# A nanobody against ribosome hibernation promoting factor

The nanobody covers a patch of loops, strands and helix on ribosome hibernation promoting factor from Gammaproteobacteria. This surface mixes nonpolar side chains with polar and charged ones.

Target sequence: MQIRINGQQNGQQLDVTESLKEYVSGKMAKLERHFEQINNVRIVLNVRKTNQTAEASLVLNGKEAYAKSQHDDMYAAIDLLVAKLDRQVIKHKEKLIKY

Starting nanobody: DVQLVESGGGLVQAGGSLRLSCAASGFTITDYVMYWGRQAPGKGREWVSGISIRLGFTAYASSVKGRFTISRDNAKNTLYLQMNNLKPEDTALYYCVKAKDRSDTNLHSIGPLDYWGQGTQVTVSS

Here is the predicted structure of the unmutated complex.
């Protein structure tokens, strides 16, 4: 799974630390347990004084999935984001399999 | 008391490398945005780089991006600036800077009330 992570603050680009990249990659890798054809993962993290925003898009077998989350702590915002994406991945897989 | 003690400056040839250190005391560097600033001879102070350990981000001035790396050792409460491919225009007094408040999250600029160290001189010969 290739993941592109972009950070922003007031419209300006931020670089993501290695620790944050590893955190995101570890959380996102769990989605492949449900669906191996996850492509074009793009994550945008917005830094503000309060209420950090994390959003992501990805492609599931040609269909786009999108989620957005907010939390005062960026790592918690990412946790919420991944949980939302995980539910969408599971729901997509169930539609392909379920009779 | 807040104290910021910079070290690691010196004379270096163009293309060379230096690693600056900033030993911090009176506060924990993980709690604040930290910066490197510099002041070249006859010029004003300039933001160089910022790091928020808590938020997981770094930022760099366009003139140094790709050449300089901000980092830290949390156990030593120490901030670093690795400077590679140094140029004569990098000649300056380099300062470690602490954001005034824990709530300050701006990585791209140093505030007027932020805390500055005494600086360490970097001189790059052509």
């Amino acid at each position: 799974m290739q993941i592109r992570i972009n950070g922003q603050q007031n419209g300006q680009q931020l670089d993501v630390t290695e620790s944050l990249k590893e955190y995101v990659s570890g959380k996102m890798a769990k989605l492949e347990r449900h669906f191996e054809q996850i492509n074009n993962v793009r994550i945008v993290l917005n830094v503000r004084k309060t209420n950090q925003t994390a959003e992501a898009s990805l492609v599931l077998n040609g269909k786009e999935a999108y989620a957005k989350s907010q939390h005062d702590d960026m790592y918690a915002a990412i946790d919420l984001l991944v949980a939302k994406l995980d539910r969408q991945v599971i729901k997509h897989k169930e539609k392909l399999i379920k009779y | 008391d807040v104290q910021l003690v910079e070290s690691g400056g010196g004379l270096v040839q163009a293309g060379g490398s230096l690693r600056l250190s900033c030993a911090a005391s009176g506060f924990t560097i993980t709690d604040y945005v930290m910066y490197w600033g510099r002041q070249a001879p006859g010029k004003g102070r300039e933001w160089v780089s910022g790091i928020s350990i808590r938020l997981g981000f770094t930022a760099y001035a366009s003139s140094v991006k790709g050449r300089f790396t901000i980092s830290r050792d949390n156990a030593k409460n120490t901030l670093y600036l690795q400077m590679n491919n140094l140029k004569p225009e990098d000649t300056a007094l380099y300062y470690c800077v602490k954001a005034k408040d824990r709530s300050d999250t701006n990585l791209h600029s140093i505030g007027p009330l932020d805390y500055w160290g005494q600086g360490t001189q970097v001189t790059v010969s052509s």

Numbering runs sequentially along each chain and follows no antibody scheme. All structures and binding effects here are computed estimates that await testing by experiment.

At the start, the binder's CDR2 loop runs along target Asp15 to Thr17, its CDR3 loop meets the target between Gln9 and Leu14, and its framework Lys65 forms a salt bridge with target Asp15. Each design is made by editing the incumbent, the best binder so far.

## CDR2 along target Asp15 to Thr17

The first design changes leucine 55 to methionine, phenylalanine 57 to proline and threonine 58 to serine. What follows is a large predicted impairment of binding. In the incumbent, binder Leu55 rests on target Gln52, and binder Thr58 pairs its backbone with that of target Asp15. Binder Phe57 sits in a nonpolar hollow formed by target Gly7, Leu14, Val16, Leu20, Leu45, Val47 and Met74. The edited binder cannot be placed reliably. Proline could both empty the hollow and distort the paired backbone, though its effect is not isolated.

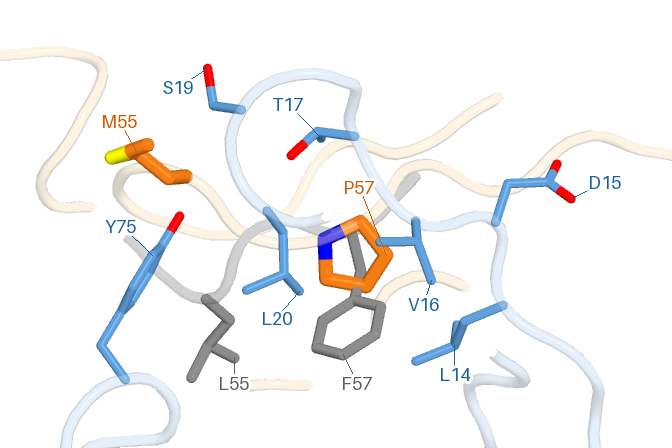
Phenylalanine 57 to proline and leucine 55 to methionine, overlaid on the incumbent's pose, with old side chains gray, new ones orange, and target residues including Leu14, Val16 and Leu20 blue. Throughout, dashed lines are the polar contacts of just the one model drawn; the text goes by what most predictions agree on, which may be fewer bonds.

The modeled complex suggests that glycine 56 to leucine with histidine 108 to asparagine greatly loosens binding. Binder Gly56 hydrogen-bonds through its backbone to target Thr17, while binder His108 lies against target Gln12 and Leu14 and bonds to the backbone of target Gln13. No convincing arrangement emerges after the edits. Leucine may crowd the backbone pairing, or asparagine may fail to replace the ring's contacts.

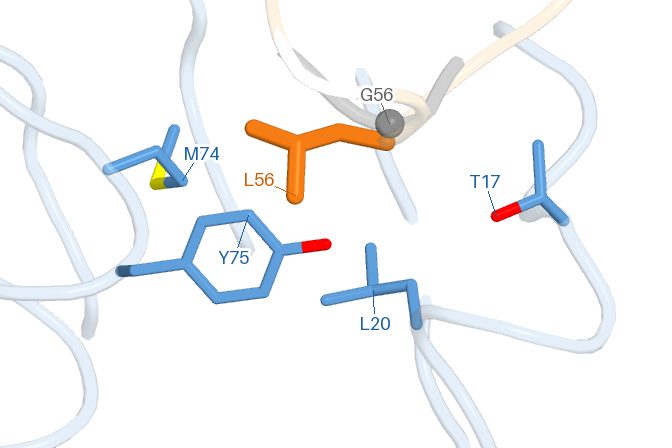
Glycine 56 to leucine, beside target Thr17, Leu20, Met74 and Tyr75.

Should the binder carry phenylalanine 57 to leucine and threonine 58 to glutamate, its affinity is expected to rise. Binder Leu57 touches only target Leu14 and Val16, much less of the hollow than the ring does. Binder Glu58 keeps the backbone bond and adds packing on target Asp15 and Thr17, despite bringing two negative charges close. Elsewhere, binder Ile51 gains contact with target Thr17 and binder Leu55 with target Val47, while binder Thr105 loses a hydrogen bond to target Gln9. The smaller leucine may let the loop settle more evenly. Both edits carry forward.

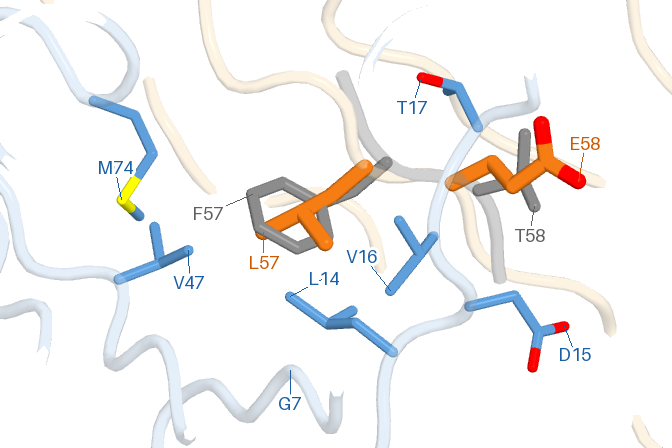
Phenylalanine 57 to leucine and threonine 58 to glutamate, along target Leu14 to Thr17.

Our model suggests that glycine 56 to valine with threonine 105 to serine severely hinders recognition. In the incumbent, binder Gly56 pairs with target Thr17, and binder Thr105 hydrogen-bonds to target Gln9 and the backbone of target Arg48. Valine adds bulk and restricts the backbone, while serine keeps a hydroxyl but drops a methyl group. Without a dependable complex, the loss cannot be assigned to either.

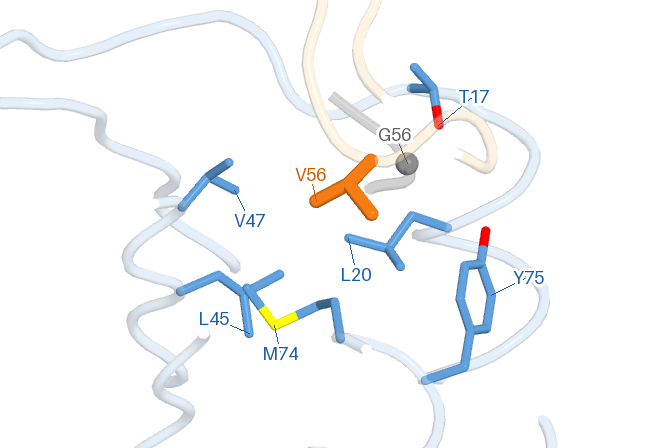
Glycine 56 to valine, near target Thr17, Leu20, Val47 and Met74.

With leucine 55 to glutamine, glycine 56 to valine and aspartate 104 to asparagine in place, the binder is predicted to roughly match the incumbent. Binder Val56 keeps the backbone pairing and reaches target Leu20, Val47 and Met74, so valine can fit in this setting. Binder Gln55 trades leucine's packing for backbone hydrogen bonds to target Thr17 and Tyr75. Binder Arg54 now engages target Asp73 and Tyr75, while binder position 104 still makes no lasting contact.

Several hydrogen bonds disappear, which may offset these gains: binder Arg72 to target Ser19, binder Thr105 to target Arg48, and binder Leu107 to target Gln9. The incumbent stays.

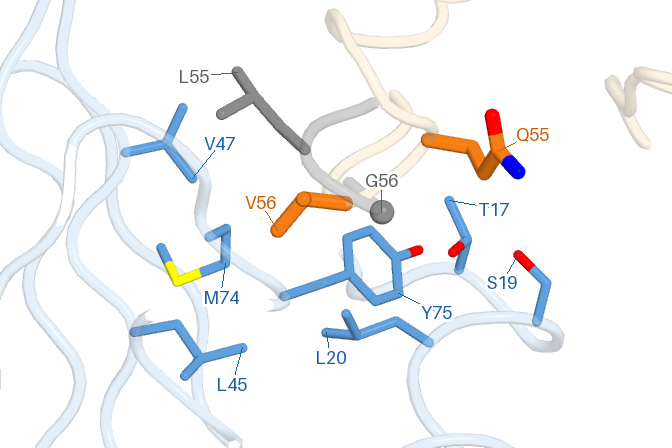
Glycine 56 to valine and leucine 55 to glutamine, near target Thr17, Leu20, Met74 and Tyr75.

## The nonpolar hollow and its rim

The next design changes glutamate 58 to aspartate and threonine 105 to isoleucine. Computed binding is sharply impaired, and the binder's position becomes uncertain. The shorter aspartate may hold its charge less easily away from target Asp15. Isoleucine also lacks the hydroxyl with which binder Thr105 can bond to the backbone of target Arg48.

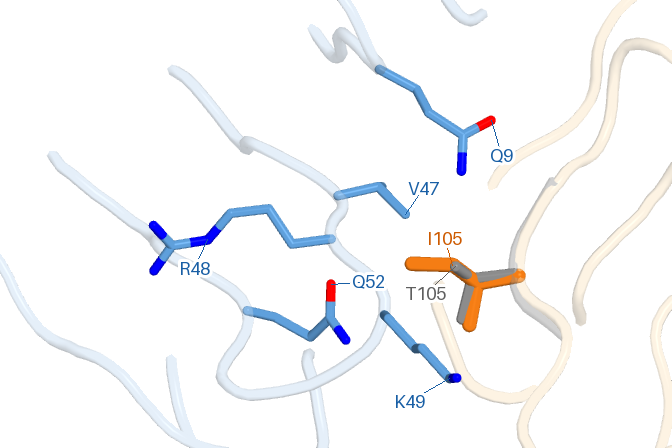
Threonine 105 to isoleucine, overlaid on the incumbent's pose near target Gln9, Arg48 and Lys49.

Modeling suggests that leucine 57 to phenylalanine with glycine 111 to serine loosens binding greatly. The restored ring regains its broad contact with the hollow, but binder Ile51 leaves target Thr17 and binder Leu55 leaves target Val47. Filling the hollow from this position may therefore cost the neighbors their fit. Binder residue 111 has no steady contact in either form, although losing glycine could reshape CDR3.

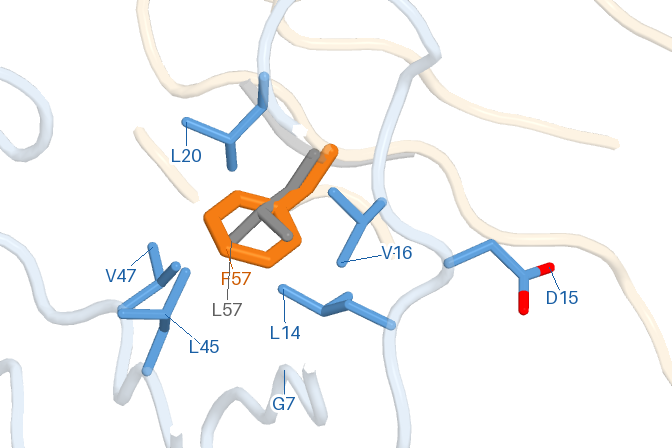
Leucine 57 to phenylalanine, among target Gly7, Leu14, Val16, Leu20, Leu45 and Val47.

Should the binder carry arginine 54 to valine and leucine 55 to glycine, its predicted affinity falls steeply. In the incumbent, binder Arg54 only grazes target Asp73, Met74 and Tyr75, while binder Leu55 leans on target Val47 and Gln52. The design finds no well-defined docking, perhaps because glycine removes that packing and makes the loop more flexible.

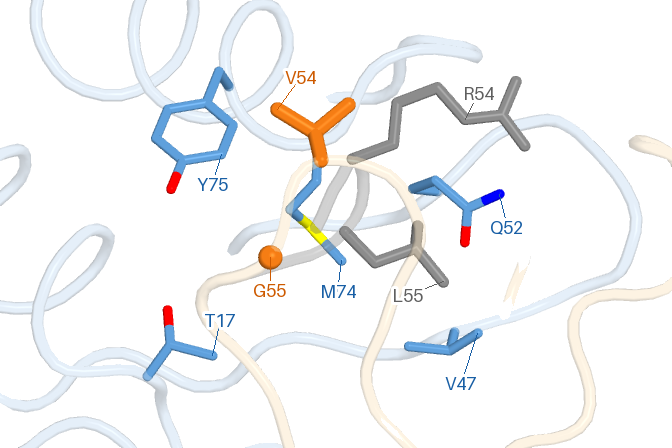
Leucine 55 to glycine and arginine 54 to valine, overlaid on the incumbent's pose near target Val47, Gln52 and Tyr75.

Our model suggests that leucine 55 to glutamine, glycine 56 to valine and histidine 108 to glutamine together enhance recognition. Binder Val56 again reaches target Leu20, Val47 and Met74, and binder Gln55 bonds through its backbone to target Thr17 and Tyr75. Binder Arg54 gains a salt bridge with target Asp73, plus packing and a backbone hydrogen bond with target Tyr75. Binder Gln108 keeps histidine's hydrogen bond to target Gln12 but gives up its packing.

The bonds to target Ser19 and Arg48 are lost as before, but the one from binder Leu107 to target Gln9 survives. That may explain the advantage over the earlier design with this CDR2, although the two differ at both binder positions 104 and 108. All three edits carry forward.

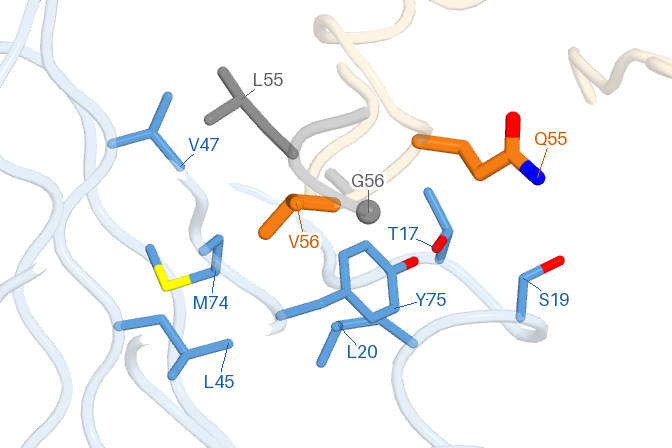
Glycine 56 to valine and leucine 55 to glutamine, with target Thr17, Leu20, Val47, Met74 and Tyr75.

## The polar flanks at target Asp73 and Asp15

With arginine 54 to asparagine and leucine 107 to isoleucine in place, the binder is predicted to underperform the incumbent. Binder Asn54 keeps the contacts with target Tyr75 but replaces the salt bridge to target Asp73 with a hydrogen bond. Binder Ile107 makes the same contacts as leucine, and binder Gln55 gains a bond to target Ser19. The lost charge pairing is the likeliest cost.

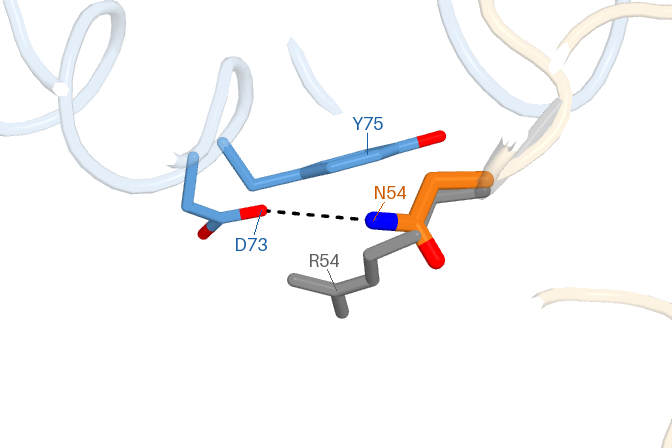
Arginine 54 to asparagine, beside target Asp73 and Tyr75.

Another design changes glutamate 58 to threonine and glutamine 108 to phenylalanine. The result is a large computed impairment, with no trustworthy complex. Threonine may forfeit glutamate's packing on target Asp15 and Thr17, and a phenylalanine side chain cannot hydrogen-bond to target Gln12. The starting binder docks with Thr58, which casts some suspicion on phenylalanine.

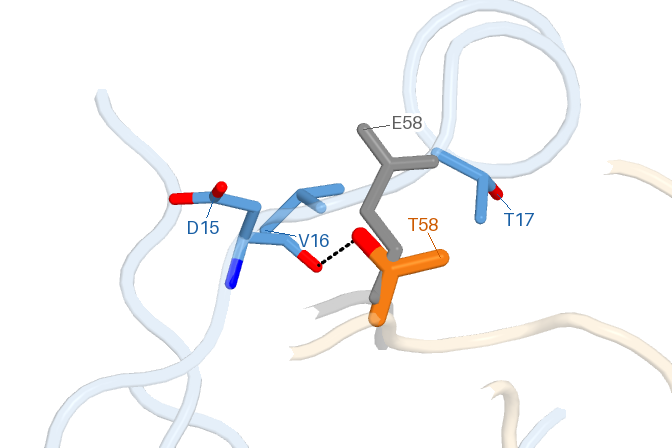
Glutamate 58 to threonine, beside target Asp15, Val16 and Thr17.

Modeling suggests that leucine 57 to isoleucine, glutamate 58 to arginine and leucine 107 to threonine together weaken binding greatly. In the incumbent, binder Leu57 now contacts target Gly7, Gln8, Leu14, Val16 and Val47, and binder Leu107 covers target Leu14. Arginine looks complementary to target Asp15, yet the design has no reliable placement. Branching near the backbone at binder position 57, or less nonpolar surface at 107, could outweigh any attraction.

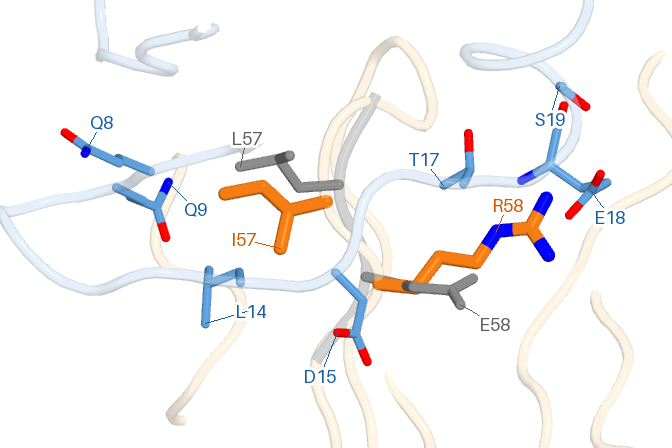
Leucine 57 to isoleucine and glutamate 58 to arginine, overlaid on the incumbent's pose near target Leu14, Asp15 and Thr17.

## CDR2 and CDR3 around target Leu14 and Val47

Should the binder carry arginine 54 to phenylalanine and leucine 57 to valine, its affinity is expected to drop sharply. The new contacts cannot be read with confidence. Phenylalanine cannot keep the salt bridge to target Asp73, and valine may be too short to span target Leu14, Val16 and Val47.

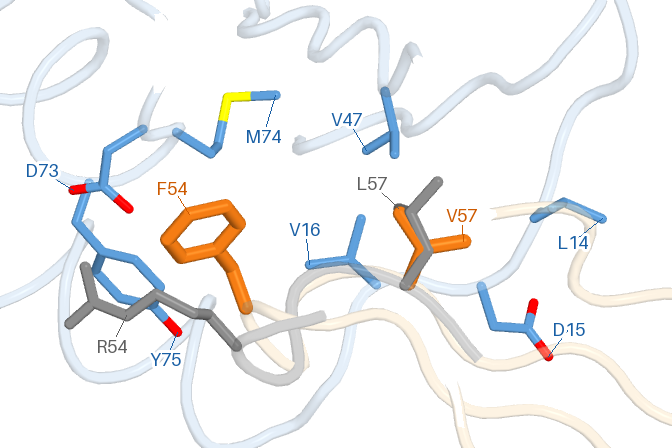
Leucine 57 to valine and arginine 54 to phenylalanine, overlaid on the incumbent's pose near target Leu14, Val16, Asp73 and Tyr75.

Our model suggests that valine 56 to proline with asparagine 106 to threonine strongly hinders recognition, leaving no settled complex. Binder Asn106 only brushes target Gln9 and Asn10, whereas binder Val56 enters the hollow and pairs with target Thr17. Proline has no backbone amide hydrogen and plausibly disrupts that pairing.

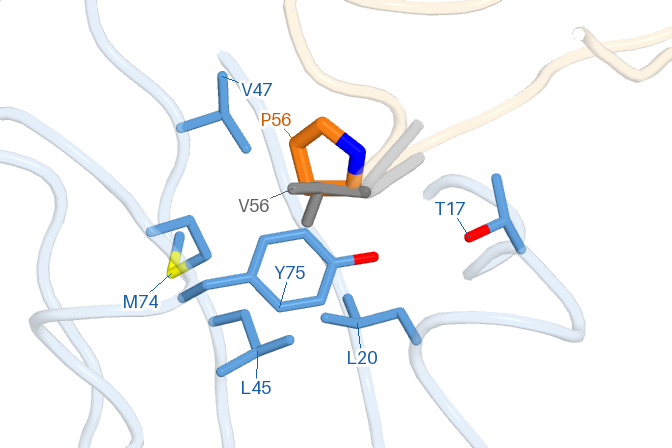
Valine 56 to proline, near target Thr17, Leu20, Val47 and Met74.

With aspartate 104 to asparagine and leucine 107 to isoleucine in place, the binder is predicted to outperform the incumbent. Binder Ile107 keeps the backbone bond to target Gln9 and the packing on target Leu14, and binder residue 104 makes no stable contact before or after. The contacts do not explain the gain, and neither edit is tested alone. Both carry forward.

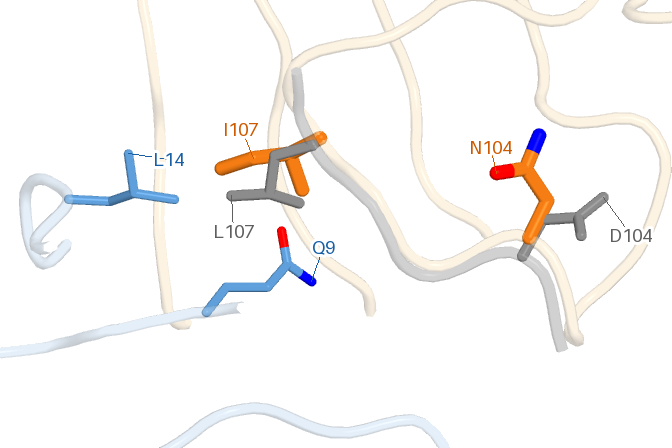
Leucine 107 to isoleucine and aspartate 104 to asparagine, with target Gln9 and Leu14.

Changing leucine 57 to aspartate and serine 103 to arginine makes the binder far inferior to the incumbent in predicted binding. Binder Ser103 only skims target Lys49, so arginine could bring like charges together. Aspartate would put a charge into the nonpolar site held by binder Leu57. That seems the larger penalty, though no credible complex is available to check it.

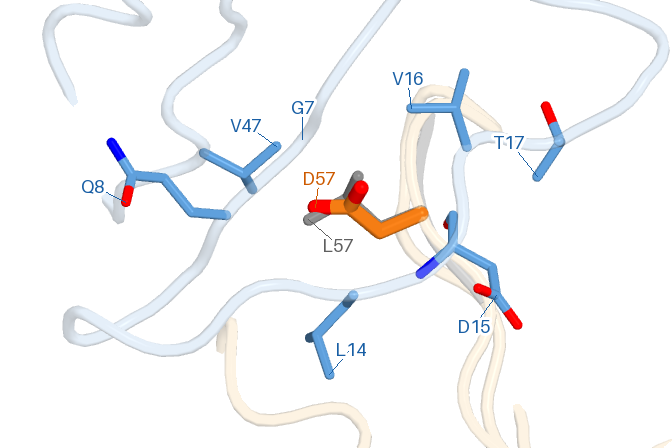
Leucine 57 to aspartate, overlaid on the incumbent's pose among target Gly7, Gln8, Leu14, Val16 and Val47.

## The whole interface

The best design combines leucine 55 to glutamine, glycine 56 to valine, phenylalanine 57 to leucine, threonine 58 to glutamate, aspartate 104 to asparagine, leucine 107 to isoleucine and histidine 108 to glutamine. It is predicted to bind far better than the start, with a confidently modeled interface.

Final nanobody: DVQLVESGGGLVQAGGSLRLSCAASGFTITDYVMYWGRQAPGKGREWVSGISIRQVLEAYASSVKGRFTISRDNAKNTLYLQMNNLKPEDTALYYCVKAKDRSNTNIQSIGPLDYWGQGTQVTVSS

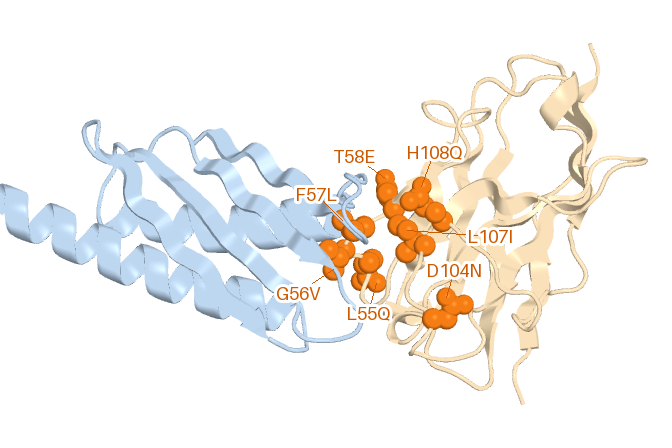
The whole final complex, with the target pale blue, the binder pale orange and side chains that differ from the start as orange spheres.

The predictions favor a CDR2 whose backbone pairs with target Thr17 and Asp15 through binder positions 56 and 58. Moderate aliphatic side chains, binder Val56 and Leu57, share the hollow. Around them, the favored binder has Arg54 for its charge against target Asp73, Gln55 with backbone bonds to target Thr17 and Tyr75, and Glu58 packed against target Asp15, which also pairs with binder Lys65.

In CDR3, the predictions favor backbone bonds from binder Thr105 and Ile107 to target Gln9, an aliphatic residue at 107 over target Leu14, and a hydrogen-bonding side chain at 108 facing target Gln12. Neutral binder Asn104 accompanies these without a clear contact role.

They disfavor designs with proline at binder position 56 or 57, a charged or beta-branched residue at 57, glycine at 55, or no positive charge at 54. Every design combines edits, so each of these preferences remains an inference.